# Substitutions in a nanobody designed against a DjlA N-terminal domain-containing protein

The target was a co-chaperone DjlA N-terminal domain-containing protein from Rhodothermales.

Target sequence: MIERDFLLRQVHQLAQVLAAVIGRRGEGDHVEAEEALAEGLQSTLGVRLDRLRAMSRPEVTALVSEDGAVSAEKAVALADVLSEDAEAEGRVRARWLYEAALAVGGPVPFDVQARLDALPEG

Starting nanobody binder, numbered sequentially along the chain: DVQLVESGGGLVQAGGSLRVSCAASGRTSLIRGTGWFRQAPGKEREFVAAISWPDDSTYYADSVKGRFTISRDSAKNTVYLQMNSLKPEDTAVYYCAAAFVSVPEFYYDEDAYNYWGQGTQVTVSS

Predicted complex (target, then binder):
Amino acid sequence: MIERDFLLRQVHQLAQVLAAVIGRRGEGDHVEAEEALAEGLQSTLGVRLDRLRAMSRPEVTALVSEDGAVSAEKAVALADVLSEDAEAEGRVRARWLYEAALAVGGPVPFDVQARLDALPEG
Amino acid sequence: DVQLVESGGGLVQAGGSLRVSCAASGRTSLIRGTGWFRQAPGKEREFVAAISWPDDSTYYADSVKGRFTISRDSAKNTVYLQMNSLKPEDTAVYYCAAAFVSVPEFYYDEDAYNYWGQGTQVTVSS
């Protein structure tokens, strides 16, 4: 399997999860937004939302790593999704993922720092 | 949610110029890219141009490179497509679309865009 192609498919799927969550929330469907979040994460990463909310920093960082190296694209995409979690535990993991993306030292969207600063510290 | 509204389409003679606009509203802080696509009658929708919001990098289809310029006004959340040296084959409905990802490989792929406008008609007469 071409690792870049698989990575990009996952990033694309995470962006679709984000769109589903904000769409349901914009309609006032908060239960459906939670379901979209949980189903999207399960489908994309094979991880239950309640498990992800309980992960340590190294565990959540591993979810976005390939061969021991953090993928900034995947970290930002997952952080975007988790930043929309109604539960603080998800948003803490989003903060950790944005921090991981910035630590890679390559280019990231410049809005990442602003989003990180708006999230709870863990 | 994100909403996109195109404007500025119309009738123009070959060789002329036209500027179309895409105004974004709603959760615009999530947008990381805007693309323009076009669809002529009986044809599939095709990529025209895209701009990355974080760094204003631009991408163009070969058929429009050198004639079209995409730009962004970040203060107004508006993206423009300046179309110069227009040809009859540029006649199409032009759609803008917003993406939540700033990965260059995705800007050419319409499936990577999460929100779409209703389109604006551009007609180039000879």

All structures and outcomes below came from computational prediction rather than measurement.

## Trial 1. N114R

Binder N114, in CDR3, packed against target A19 and was replaced with arginine. The N114R variant was predicted to bind far less tightly than the template, which at this stage was the starting design. No reliable pose was obtained, so new contacts could not be assigned. A long cationic side chain may have been poorly suited to the small nonpolar surface of an alanine. The substitution was discarded.

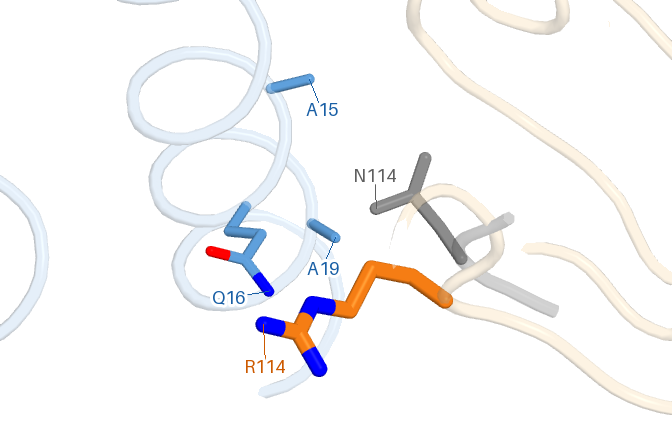
N114R is shown near target A15, Q16 and A19, with the old side chain in gray, the new one in orange and target residues in blue. Throughout, dashed lines are the polar contacts of just the one model drawn; the text goes by what most predictions agree on, which may be fewer bonds.

## Trial 2. F100R

Binder F100, in CDR3, lay against L18, A19 and I22 of a target helix. Carrying F100R, the binder was severely impaired in predicted binding, and the template was kept. The complex could not be modelled with confidence. Arginine probably deprived this hydrophobic patch of its aromatic cover while introducing a charge that was costly to bury.

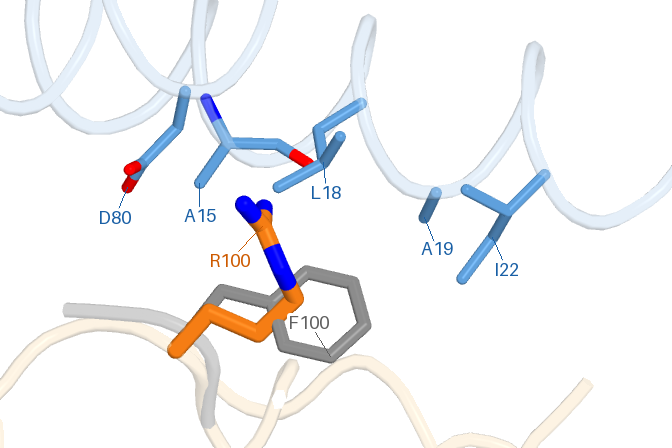
F100R, laid onto the earlier design's pose, is shown with target A15, L18, A19, I22 and D80.

## Trial 3. P54E

Binder P54, in CDR2, rested on the target loop residues P109 and F110. P54E left the modelled hold on the target much looser and was not adopted. The glutamate still packed on both residues, so lost contacts did not account for the result. A carboxylate beside nonpolar rings, or the loss of proline's backbone constraint, may have been responsible.

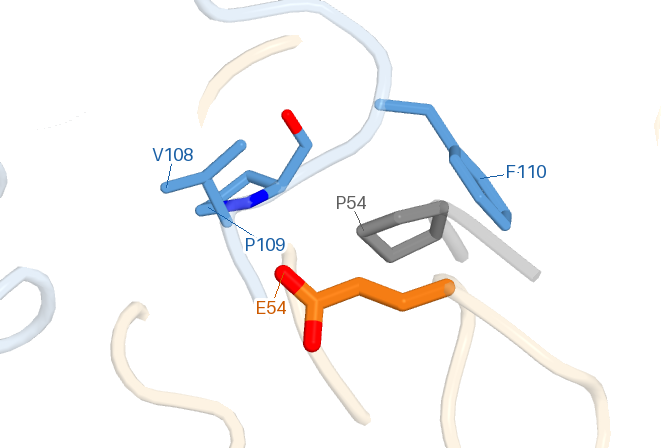
P54E is shown beside target V108, P109 and F110.

## Trial 4. G33A

Binder G33, in CDR1, had no stable contact with the target. After G33A, the predicted affinity was higher, and the variant became the template. The alanine made no stable contact either, and binder Y115 lost its packing on target I22, so the contacts did not explain the gain. Alanine allows fewer backbone conformations than glycine and may have steadied the loop next to binder R32.

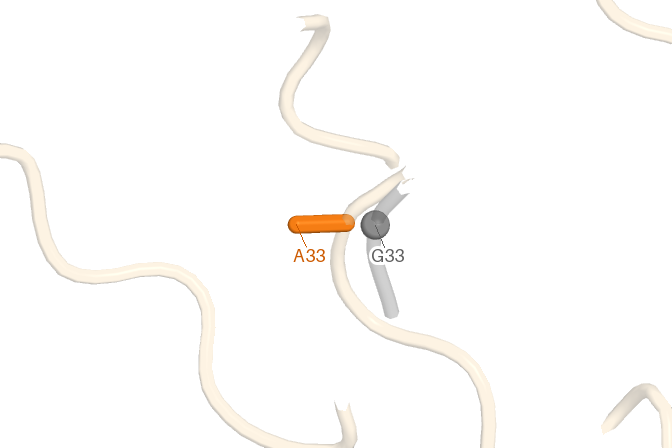
G33A is shown with no target residue close enough to be drawn.

## Trial 5. V101S

Binder V101, in CDR3, packed on target V11. Taken on its own, V101S appeared to disfavor predicted binding, and valine was retained. The serine only grazed target H12 and A15. Elsewhere, binder V103 picked up packing on target V11, and binder N114 gained a hydrogen bond to target Q16. These adjustments apparently did not replace the nonpolar contact in this background.

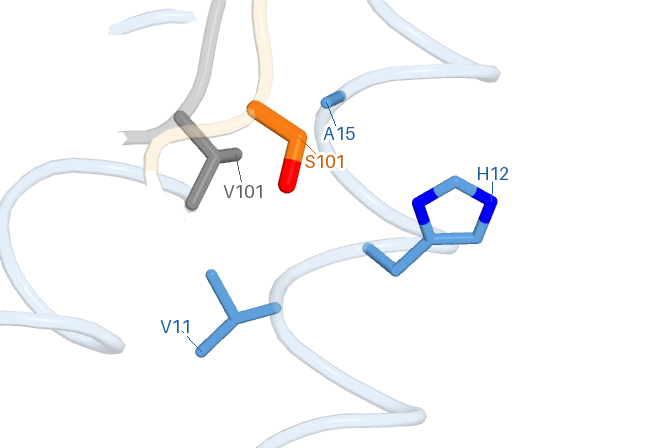
V101S is shown with target V11, H12 and A15.

## Trial 6. R27A

Binder R27, in CDR1, formed a salt bridge with target E84. The R27A variant was computed to bind less tightly than the template and was set aside. The alanine made only marginal contact with target I22. Although binder S29 gained a hydrogen bond to target R115 and binder L30 gained packing on target D80, losing the charge pair probably cost more.

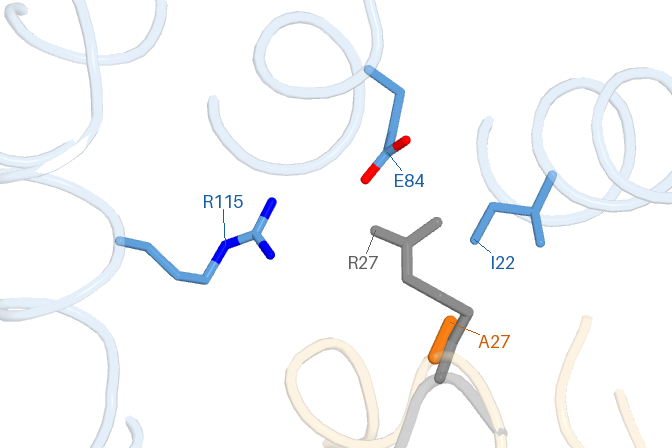
R27A is shown near target I22, E84 and R115.

## Trial 7. R27W

The same binder arginine, paired with target E84 in the template, was replaced with tryptophan. Carrying R27W, the binder was greatly impaired in modelled binding, so R27 stayed. The prediction gave no dependable pose. Like alanine, tryptophan could not form the salt bridge, and its rigid bulk may have been a further burden.

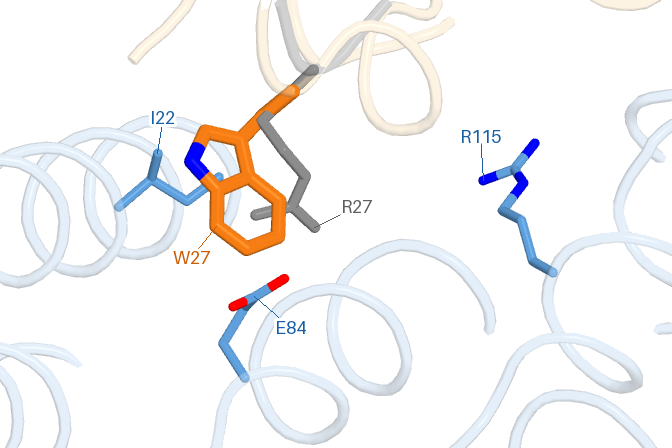
R27W is shown near target I22, E84 and R115.

## Trial 8. R32Y and V101S

Binder R32, in CDR1, formed salt bridges with target D80 and D111 and packed on target P109, but lay close to the like charge of target R115. Binder V101 packed on target V11. Together, R32Y and V101S left the predicted hold about as it was, and the template was unchanged.

The tyrosine packed on target P109, F110 and R115 and hydrogen-bonded to R115, while the serine packed on and hydrogen-bonded to target H12. Binder V103 and N114 gained the same contacts as in trial 5, but packing was lost between binder L30 and F100 and target I22, and between binder E105 and target L8. Because V101S alone had been unfavorable, the tyrosine or the accompanying rearrangement seemed to compensate here.

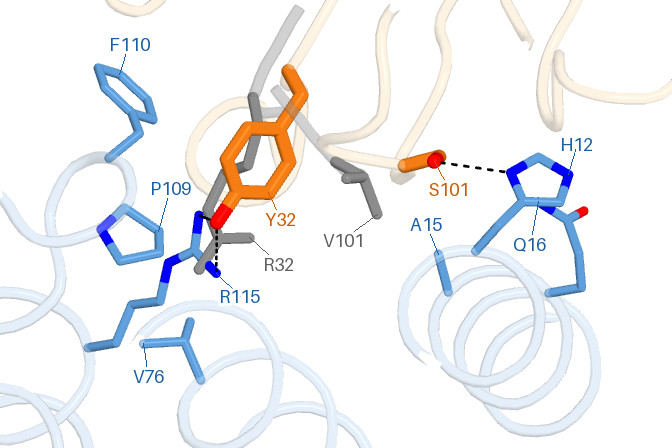
R32Y and V101S are shown with target H12, A15, Q16, V76, P109, F110 and R115.

## Trial 9. S29R

Binder S29, in CDR1, lightly touched target D111 and R115. After S29R, the computed affinity was much lower, and the substitution was dropped. The arginine formed a salt bridge with target E84, and its backbone hydrogen-bonded to target R115, so the contacts alone did not explain the decline. It may have competed with binder R27 for E84 or crowded positive charge around target R115.

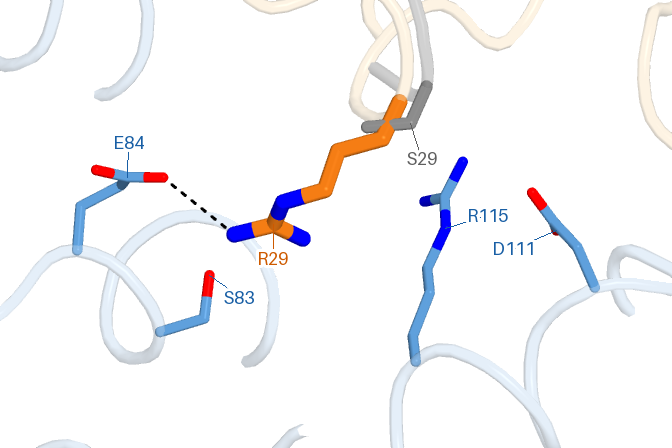
S29R is shown with target S83, E84, D111 and R115.

## Trial 10. V101N

Binder V101, which packed on target V11, was replaced with asparagine. In isolation, V101N appeared to weaken predicted binding and was not carried forward. The asparagine kept the contact with V11 and also reached target A77. Both are nonpolar, so the amide may have been partly buried without a hydrogen-bonding partner. Neither polar residue tested alone here matched valine.

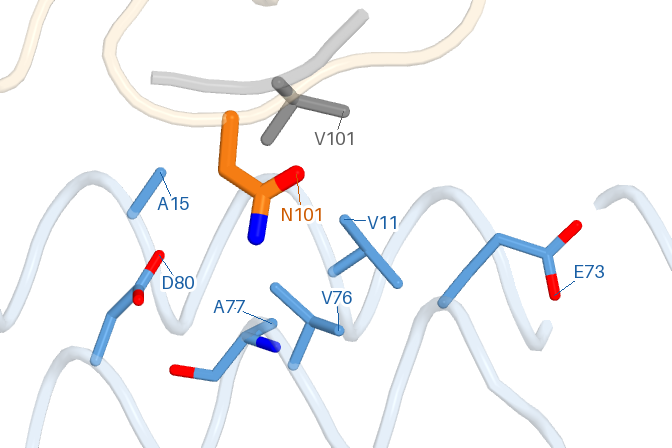
V101N is shown with target V11, A15, E73, V76, A77 and D80.

## Trial 11. L30Y

Binder L30, in CDR1, packed on target I22. The L30Y variant was predicted to bind more tightly than the template and replaced it. The tyrosine packed on target L18, I22, D80, E84 and R115 and hydrogen-bonded to E84. It probably suited this boundary between hydrophobic and charged surfaces because its ring could cover the nonpolar side chains while its hydroxyl engaged the polar rim.

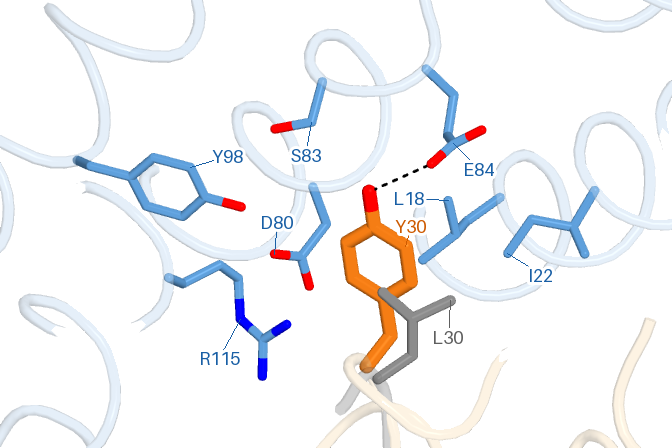
L30Y is shown among target L18, I22, D80, S83, E84, Y98 and R115.

## Trial 12. D55G

Binder D55, in CDR2, packed against target F110. Carrying D55G, the binder was impaired in computed binding, and aspartate was kept. The glycine had no persistent target contact. Removing the side chain probably uncovered part of the phenylalanine and may also have made CDR2 more flexible.

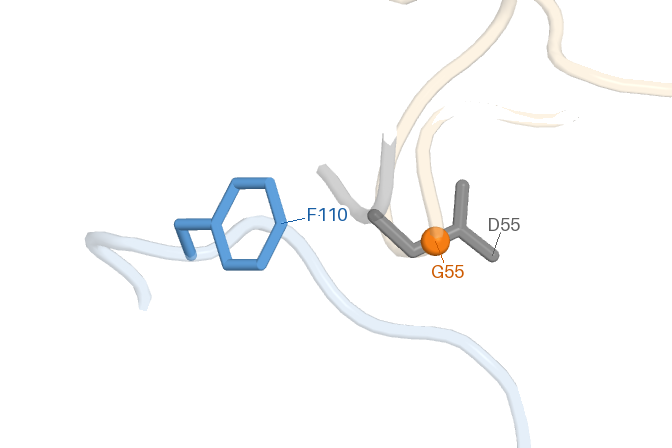
D55G is shown beside target F110.

## Trial 13. R32Y

In the template, now carrying L30Y and G33A, binder R32 still formed salt bridges with target D80 and D111, close to target R115. R32Y left the predicted hold looser and was rejected. The tyrosine hydrogen-bonded to target D80 and R115 and packed on P109 and R115. Binder Y30 gained a hydrogen bond to target S83 and binder V103 gained packing on target E73, while binder E105 lost its packing on target L8.

The salt bridges were apparently worth more here than the new contacts and the relief of like-charge repulsion. The contrast with trial 8, which lacked Y30 and included S101, suggested that the effect of R32Y depended on the rest of the binder.

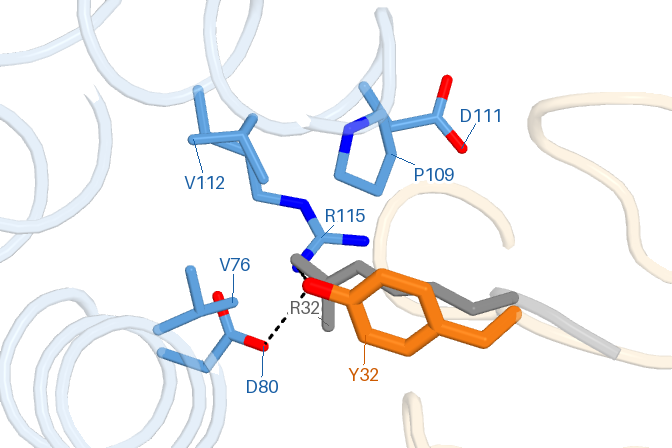
R32Y is shown with target V76, D80, P109, D111, V112 and R115.

## Trial 14. E110P and N114Q

In CDR3 of the binder, E110 had no stable target contact and N114 packed on target A19. After E110P and N114Q, the modelled affinity was higher, and both entered the template. The proline also made no lasting contact, whereas the glutamine packed on target A15 as well as A19. Glutamine may have added reach without the charge introduced in trial 1, and proline may have stiffened the loop. Neither was tested alone, so the gain could be credited only to the pair.

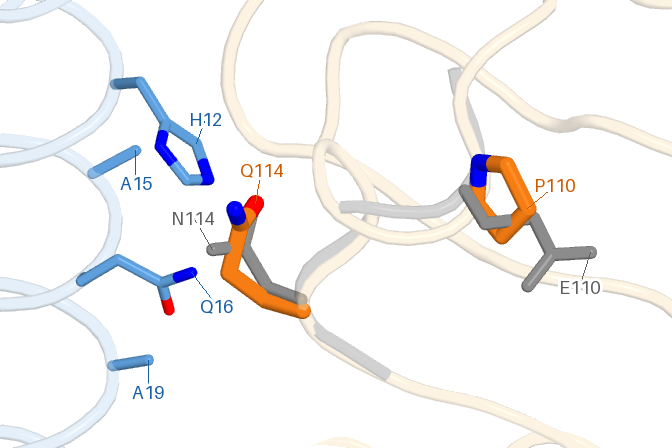
The E110P and N114Q variant is shown with target H12, A15, Q16 and A19.

## Trial 15. E105T

Binder E105, in CDR3, formed a salt bridge with target R4 and packed on target L8. Taken on its own, E105T appeared to disfavor predicted binding strongly, and glutamate was retained. The threonine scarcely reached L8 and did not engage R4, although binder F100 regained packing on target I22. Both the length and the negative charge of glutamate probably mattered at this end of the target helix.

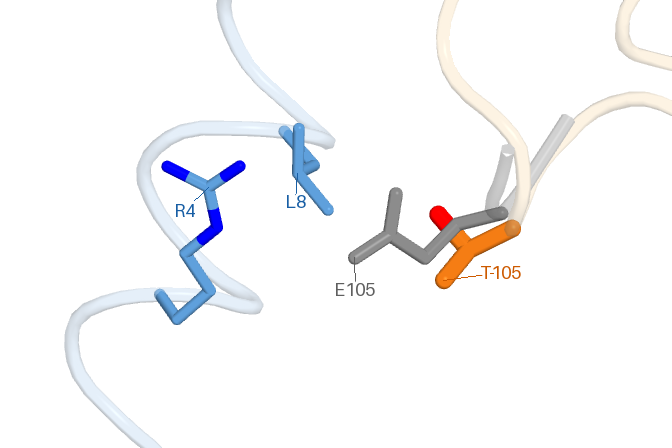
E105T is shown near target R4 and L8.

## Trial 16. F100Y and Y115E

In CDR3, binder F100 packed on target A15, L18 and A19, and binder Y115 on A19. The variant with F100Y and Y115E was predicted to bind far less tightly than the template and was discarded. Y100 kept L18 and A19 but lost A15, E115 only brushed A19, and binder Q114 gained packing on target Q16. Both substitutions added polarity over a nonpolar helix face, which was a plausible cause, but their effects could not be separated.

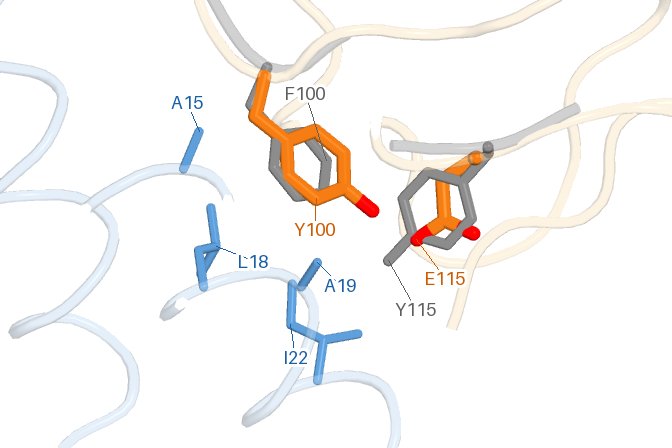
F100Y and Y115E are shown with target A15, L18, A19 and I22.

## Trial 17. R32F and F100H

Binder R32 paired with target D80 and D111 near R115, and binder F100 covered target A15, L18 and A19. Carrying R32F and F100H, the binder was severely impaired in predicted binding, and the template stood. F32 packed on target P109 and R115 without salt bridges, while H100 kept the contacts of the original phenylalanine. Binder Y30 gained a hydrogen bond to target S83 but lost packing on R115. The missing charge pairs, the more polar ring at position 100, or both may have caused the loss.

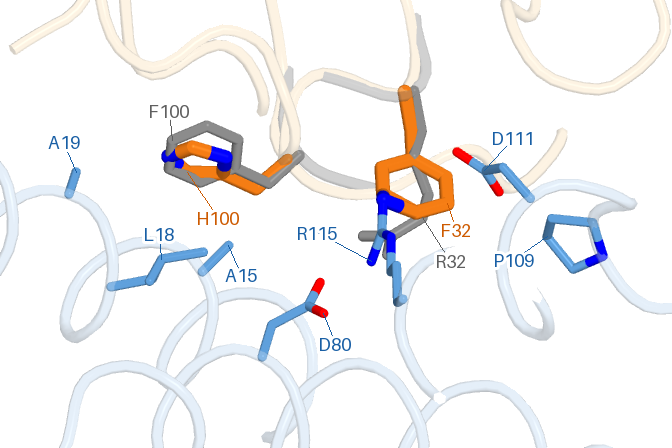
R32F and F100H are shown with target A15, L18, A19, D80, P109, D111 and R115.

## Final design and target preferences

The best design, reached in trial 14, carried L30Y, G33A, E110P and N114Q. It was predicted to bind far better than the starting design, with a confidently modelled interface.

Final sequence: DVQLVESGGGLVQAGGSLRVSCAASGRTSYIRATGWFRQAPGKEREFVAAISWPDDSTYYADSVKGRFTISRDSAKNTVYLQMNSLKPEDTAVYYCAAAFVSVPEFYYDPDAYQYWGQGTQVTVSS

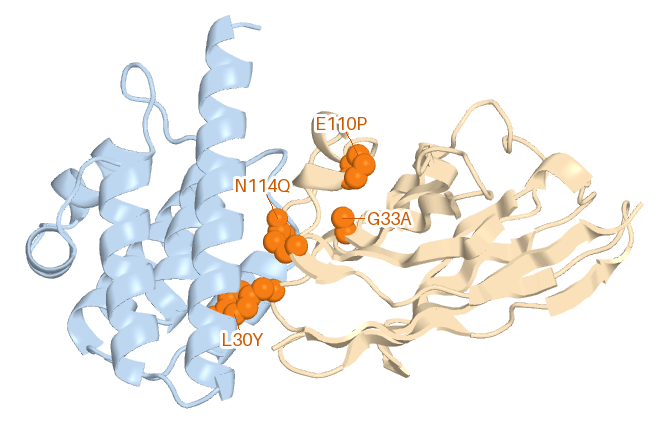
The final complex is shown with the target in pale blue, the binder in pale orange and the side chains that differ from the start as orange spheres.

The predictions favored nonpolar cover for the target helix running from L8 to I22. Binder F100 lay on target A15, L18 and A19, V101 on V11, and F106 on L8 and H12. Binder Q114 and Y115 added packing on target A19, and the backbone of binder D111 hydrogen-bonded to target H12. Around this surface, the preferred designs kept salt bridges from binder E105 to target R4, from binder R27 to target E84, and from binder R32 to target D80 and D111.

Tyrosine was favored at binder position 30, spanning the nonpolar and charged regions and hydrogen-bonding to target E84 and R115 in the final model. So were the small S29 beside target R115 and the original P54 and D55 near the target's P109–F110 loop. Away from direct contact, binder A33 was favored, as was P110 in combination with Q114, possibly through loop restraint.

The predictions generally argued against breaking the salt bridges, removing the side chain at binder position 55, or making positions 100 and 101 more polar. They also disfavored new charges at binder positions 29, 54 and 114, even where contacts were preserved or added.